Our target is a bacterial acylphosphatase, a small enzyme that hydrolyses acyl phosphates. The site of interest lies where several of its loops meet a helix and neighbouring strands, and the binder is an antibody Fv.

The target sequence: MKEYEIKVCGRVQGVWFRKFTKEKAKETGIKGWVKNLPDGNVLVIAQAEKTDLDTFIDYLKVGPPMARVDKIFTSENNVLSDFDNFSIKY

The starting antibody: VH: EVQLVESGGGLVQPGGSLRLSCAASGYTLNNDIVNWVRQAPGKGLEWVGDILFSLGFTNYNQNFKDRFTISRDKSKNTAYLQMNSLRAEDTAVYYCARASLNDNDEPILGYWGQGTLVTVSS VL: DIQMTQSPSSLSASVGDRVTITCRASESINYGGRNFFNWFQQKPGKAPKLLIYSASKLHSGVPSRFSGSGSGTDFTLTISSLQPEDFATYYCHQRNDDYGAFGQGTKVEIK

Backbone model:
Amino acid sequence: MKEYEIKVCGRVQGVWFRKFTKEKAKETGIKGWVKNLPDGNVLVIAQAEKTDLDTFIDYLKVGPPMARVDKIFTSENNVLSDFDNFSIKY
Amino acid sequence: EVQLVESGGGLVQPGGSLRLSCAASGYTLNNDIVNWVRQAPGKGLEWVGDILFSLGFTNYNQNFKDRFTISRDKSKNTAYLQMNSLRAEDTAVYYCARASLNDNDEPILGYWGQGTLVTVSS
Amino acid sequence: DIQMTQSPSSLSASVGDRVTITCRASESINYGGRNFFNWFQQKPGKAPKLLIYSASKLHSGVPSRFSGSGSGTDFTLTISSLQPEDFATYYCHQRNDDYGAFGQGTKVEIK
Repeated sequence: MKEYEIKVCGRVQGVWFRKFTKEKAKETGIKGWVKNLPDGNVLVIAQAEKTDLDTFIDYLKVGPPMARVDKIFTSENNVLSDFDNFSIKY
Repeated sequence: EVQLVESGGGLVQPGGSLRLSCAASGYTLNNDIVNWVRQAPGKGLEWVGDILFSLGFTNYNQNFKDRFTISRDKSKNTAYLQMNSLRAEDTAVYYCARASLNDNDEPILGYWGQGTLVTVSS
Repeated sequence: DIQMTQSPSSLSASVGDRVTITCRASESINYGGRNFFNWFQQKPGKAPKLLIYSASKLHSGVPSRFSGSGSGTDFTLTISSLQPEDFATYYCHQRNDDYGAFGQGTKVEIK
């Protein structure tokens, strides 16, 4: 069980990216949340086994049809948060 | 030539249900966003909700308290608005409108149907 | 939900006048310089017609006297020289990931 902080950069707001992220998290068993950042990027906190996290990140690299993902930055958090679902934060 | 035709409107009693259809012709819906927009007599435009046709993701105006459901059928090139527990204030012309992506992946909400009237009355 | 507030609610103007309509959104959806913000024209008994998309881009077939400007939360539609066929109600519209909204409309009456 690991927890990743993932920053997704590009044309990723206003393109259903958070909804896409939530649906892919559900499909891959990811817990955590996703939100839009003021700088135009998207922040994801994702908790799961490493194999599931790797699959989830591969989905984020593609994104929904209107998105263009330019870069993804991932870092591992030292302390696991207590999540029971995956949610969209506003 | 792209056309959107709404159908399924009519007179319905309060508490009743109605399903509206938005059939596209001249174009196969894909990465399009199909919007449902209503207009009560003498009032402004009210966004009801939409669907990303390719993936089936939906969003709704909170004012409808889960009474309305948007869906689509890719084989019929058609989007739907299921309306349940209808009230007098739901009386309106219901439009469907398509946003398509241009060469810069910008959504262009440029194609509107002519609307279908829903009247909720005893 | 997004709240869109137009000003004015109505106006009367003469043919040839410059008309300005403003719209304020309760939330910004600026994504790397992009705006999912539109202006529509609606005449009685007709479906809305797209004038401006992405805040400032003129839709195909729309006369060049129409222009849009603004970003973030504050947007403007301008008609540089009002024509008799511009008698209509004008709506702003914005969409983020989760919500779309229309302004309440601005009715333009020709004197």

Antibody residues carry HC or LC, for heavy or light chain, and are numbered sequentially along each chain; unlabelled residues are the target's. Nobody has measured binding here: every structure and outcome is a computer prediction.

## HC Asn59Val and HC Asp105Trp

We begin with HC Asn59, which grazes Trp16 and Lys19, and HC Asp105, which forms a salt bridge with Arg11. The predicted effect of the two substitutions on binding is neutral, so we keep the starting design. The pose shifts, the valine brushes Trp16, and the tryptophan rests against Arg11 and Met66. Perhaps packing compensates for the lost charge pair.

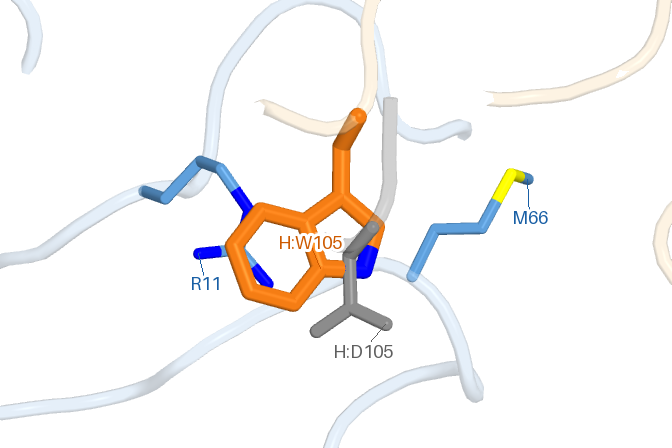
HC Asp105Trp beside Arg11 and Met66, with the old side chain gray, the new one orange and the target blue. These views use one predicted model apiece and draw its polar contacts as dashes; the discussion ignores those that don't recur across predictions.

## HC Ala99Gln and HC Pro107Ile

In CDR-H3, HC Ala99 has no steady contact and HC Pro107 just reaches Met66. Modelled binding after both substitutions is better than that of the starting design, and we carry them forward. The isoleucine packs against Met66, which the glutamine skims. As the pose shifts, HC Asp105 adds a salt bridge to Arg68 and a backbone hydrogen bond with Arg11. Hydrophobic packing and the repositioning may both help.

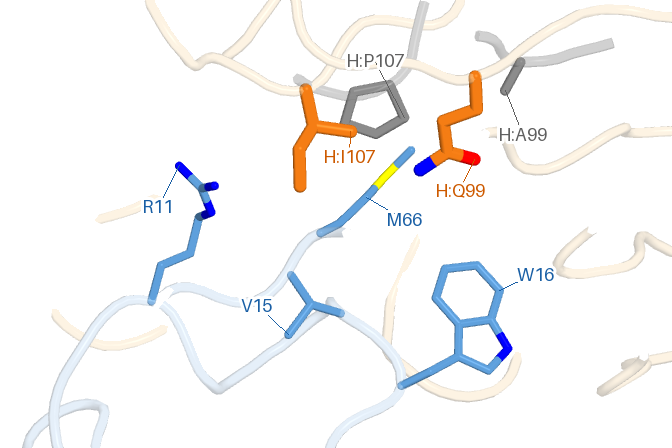
HC Pro107Ile and HC Ala99Gln with Arg11, Val15, Trp16 and Met66.

## HC Asn59Ser and LC Asp98Pro

HC Asn59 now hydrogen-bonds to Lys19, while LC Asp98 lightly touches Arg18 and Tyr90. Prediction suggests much poorer binding for this pair. No reliable pose emerges. Serine may be too short for Lys19, or proline may distort CDR-L3.

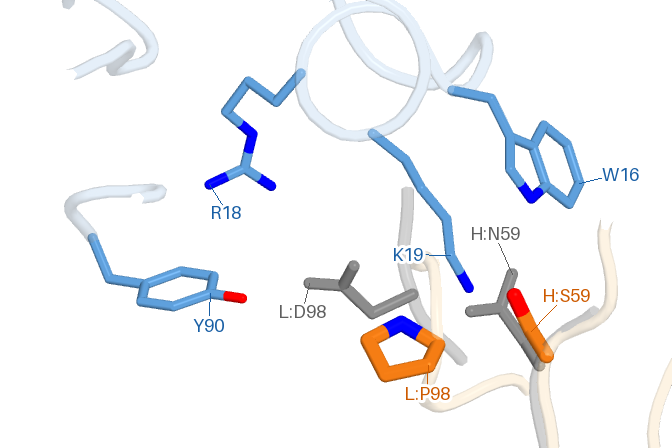
HC Asn59Ser and LC Asp98Pro laid onto the earlier pose, near Trp16, Arg18, Lys19 and Tyr90.

## HC Asn59Leu and LC Arg95Thr

This variant replaces the same Lys19 partner, along with LC Arg95, which lies against Trp16. We compute far weaker binding, and the antibody cannot be placed with confidence. Leucine's side chain cannot hydrogen-bond and threonine offers less packing surface; either could matter.

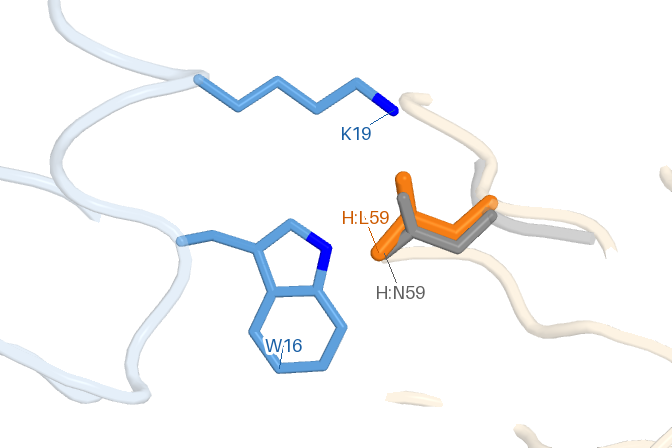
HC Asn59Leu laid onto the earlier pose, beside Trp16 and Lys19.

## HC Leu101Trp and LC Phe36Asp

HC Leu101 brushes Arg11 and Met66, and LC Phe36 sits against Gly14. The variant probably binds much worse, by the model's account, and its position is uncertain. Tryptophan could crowd the interface, or aspartate could bury a charge where a ring used to pack.

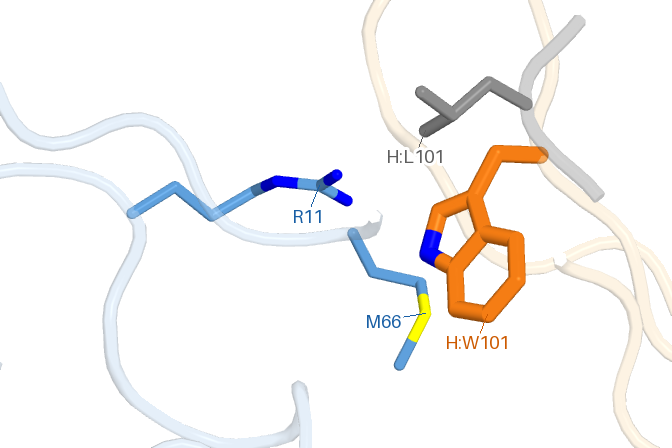
HC Leu101Trp with Arg11 and Met66.

## LC Asn96Phe and LC Asp97Ala

LC Asn96 makes no lasting contact. LC Asp97, however, hydrogen-bonds to Asn36 and the backbone of Gly14, Val15 and Trp16, and pairs with Arg18. The predicted effect on binding is strongly negative, with no dependable pose. Alanine's methyl group can support none of that polar network, making it the likelier cause.

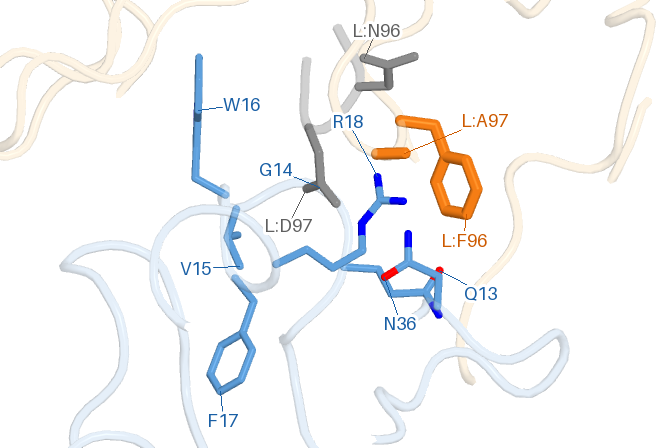
LC Asp97Ala and LC Asn96Phe by the stretch from Gln13 to Arg18, and Asn36.

## HC Leu52Glu and LC Asp98Tyr

HC Leu52 leans on Pro65, and LC Asp98 sits at the edge of Arg18 and Tyr90. Expected binding is far worse than that of the best design so far, and the pose is unresolved. Plausibly, a charge suits the nonpolar proline poorly, or Arg18 prefers an acid nearby.

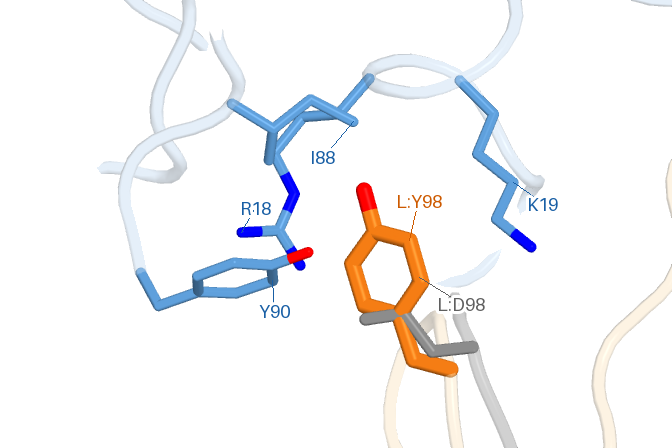
LC Asp98Tyr among Arg18, Lys19, Ile88 and Tyr90.

## HC Thr58Asp

HC Thr58 hydrogen-bonds to Lys19 through its backbone. The calculation suggests essentially unchanged binding, so we keep threonine. Aspartate only grazes Trp16 and Lys19, forming no salt bridge. Apparently, an acid near a lysine is not enough for a gain.

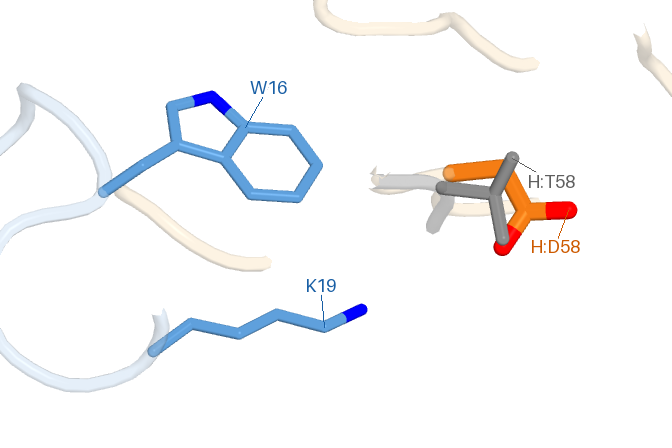
HC Thr58Asp next to Trp16 and Lys19.

## HC Asp105Gly and LC Asn30Ser

HC Asp105 bridges Arg11 and Arg68, whereas LC Asn30 has no stable partner. Computed binding is much weaker, without a trustworthy pose. Tryptophan was tolerated at HC 105 in the starting design, so charge may not be the whole story: glycine offers neither charge nor packing. The serine could also contribute.

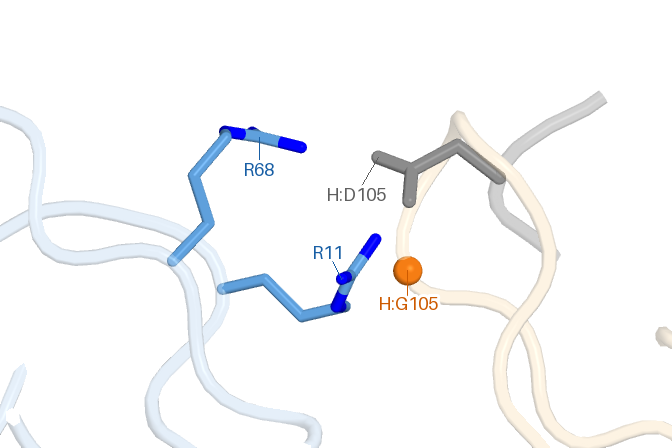
HC Asp105Gly laid onto the earlier pose, with Arg11 and Arg68.

## LC Arg95Trp

We return to LC Arg95, which rests on Trp16. The tryptophan variant is predicted to bind better and becomes the best design so far. Its ring packs against Gly14, and LC Arg34 gains a hydrogen bond to the Gln13 backbone and leaves the like-charged Arg68, although two other hydrogen bonds go. Glycine leaves its backbone exposed, which likely suits a broad, flat ring.

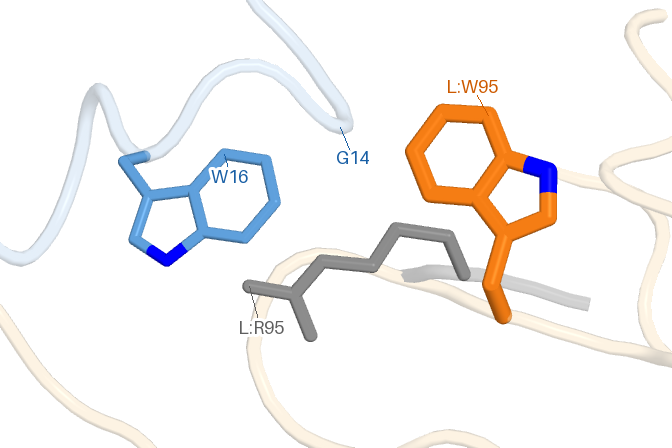
LC Arg95Trp with Gly14 and Trp16.

## HC Leu55Tyr and HC Leu101Glu

These leucines contact Pro64 and Arg11, respectively. The modelled effect on binding is strongly negative. Tyrosine reaches Phe20 and Pro65, but glutamate finds no steady partner, and HC Asp105 loses Arg68. Lost packing around CDR-H3 may outweigh whatever the tyrosine adds.

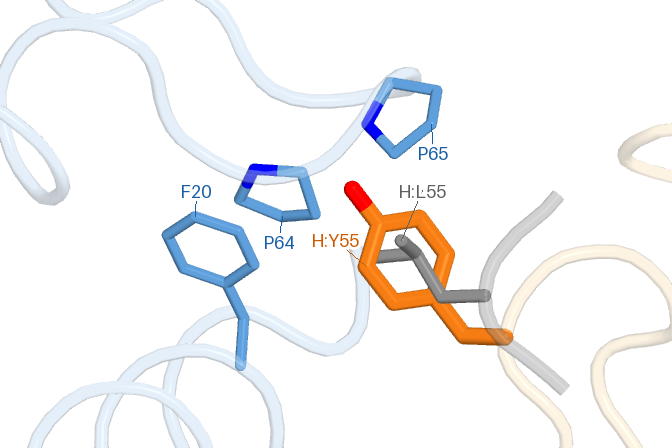
HC Leu55Tyr near Phe20, Pro64 and Pro65.

## LC Tyr31Ser and LC Asn96Phe

LC Tyr31 only skims Gln13, as LC Asn96 does Trp16. Predicted binding is better than that of the best design so far, and both substitutions stay. Serine hydrogen-bonds to Gln13 and the backbone of Leu37 and Gly40; its small size probably lets CDR-L1 approach closely. Phenylalanine makes no steady contact, and its acceptance here points further toward LC Asp97Ala as the cause of the earlier loss.

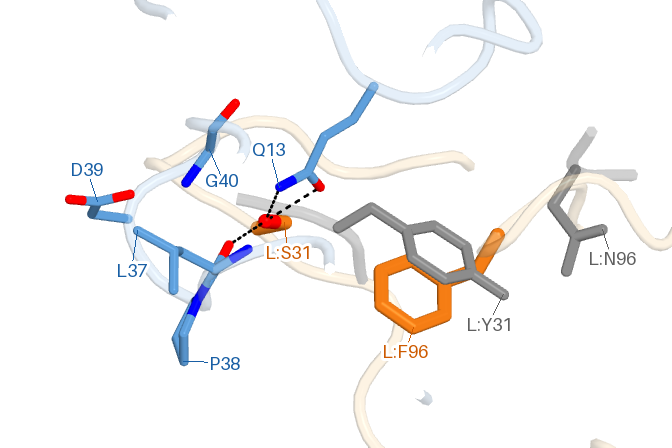
LC Tyr31Ser and LC Asn96Phe, with Gln13 and the stretch from Leu37 to Gly40.

## HC Ser54Trp and HC Leu55Ala

Both original residues lightly touch Pro65, and the leucine also brushes Phe20 and Pro64. Modelling suggests far poorer binding. Tryptophan covers all three, but alanine loses contact, and elsewhere the salt bridge from LC Asp98 to Arg18 and the hydrogen bond from LC Ser31 to Gly40 disappear. Moving the bulk along CDR-H2 may disturb the wider fit.

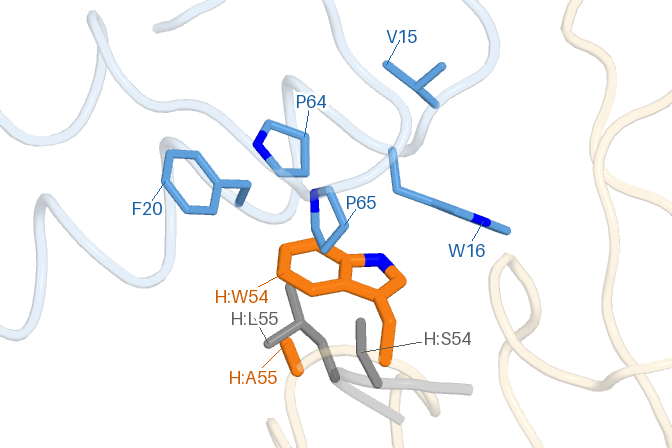
HC Ser54Trp and HC Leu55Ala with Trp16, Phe20, Pro64 and Pro65.

## HC Ile33Leu and LC Gly32Glu

HC Ile33 packs against Trp16 and Met66, and LC Gly32 shares a backbone hydrogen bond with Pro38. We compute much weaker binding and no credible pose. Glutamate may not fit so close to the target's loop, especially near Asp39, though leucine's different branching could also interfere.

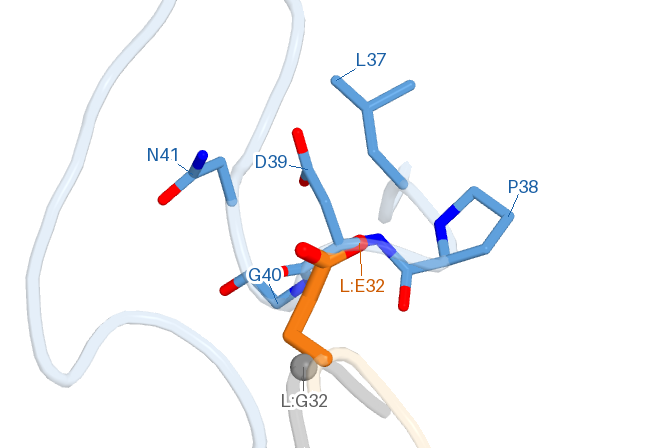
LC Gly32Glu laid onto the earlier pose, beside the stretch from Leu37 to Asn41.

## HC Ile33Ala and HC Asp103Pro

Again we replace HC Ile33, the neighbour of Trp16 and Met66, this time with HC Asp103, which has no regular contact. The variant is expected to bind better, and we keep both substitutions. Alanine retains Trp16, HC Leu101 now packs against Met66, and proline stays off the target. Alanine may make room, or proline may stiffen CDR-H3; the contacts alone do not explain the gain.

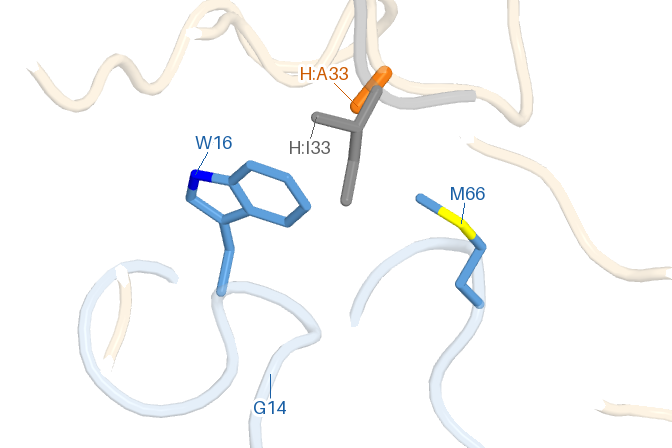
HC Ile33Ala with Gly14, Trp16 and Met66.

## What the target wants

That last variant is the best overall, with a confidently modelled interface and far better predicted binding than the start. It carries HC Ile33Ala, HC Ala99Gln, HC Asp103Pro, HC Pro107Ile, LC Tyr31Ser, LC Arg95Trp and LC Asn96Phe.

Its sequence: VH: EVQLVESGGGLVQPGGSLRLSCAASGYTLNNDAVNWVRQAPGKGLEWVGDILFSLGFTNYNQNFKDRFTISRDKSKNTAYLQMNSLRAEDTAVYYCARQSLNPNDEIILGYWGQGTLVTVSS VL: DIQMTQSPSSLSASVGDRVTITCRASESINSGGRNFFNWFQQKPGKAPKLLIYSASKLHSGVPSRFSGSGSGTDFTLTISSLQPEDFATYYCHQWFDDYGAFGQGTKVEIK

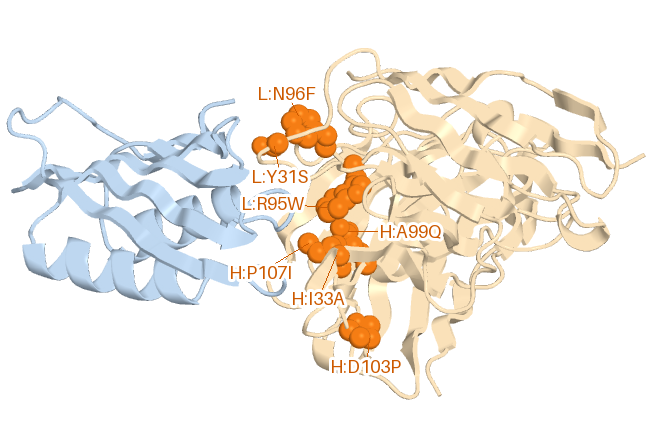
The final complex, target pale blue and antibody pale orange, with side chains that differ from the start as orange spheres.

So what do the predictions favor? They favor enclosing Trp16 with HC Ala33, HC Leu52, HC Phe57 and their neighbours, laying a flat ring on Gly14 from LC 95, and meeting Met66 with aliphatic side chains at HC 101 and HC 107. Leucine at HC 55 covers Pro64.

Around that core, they favor acids at LC 97 and LC 98 for Arg18 and at HC 105 for Arg11 and Arg68, with a hydrogen-bonding residue at HC 59 for Lys19. Near Pro38, they favor small residues: serine at LC 31 and glycine at LC 32.

They argue against stripping those acids, putting charge into nonpolar contacts, or adding bulk at HC 54, HC 55 or HC 101. Those warnings come from paired substitutions, so treat each one as provisional.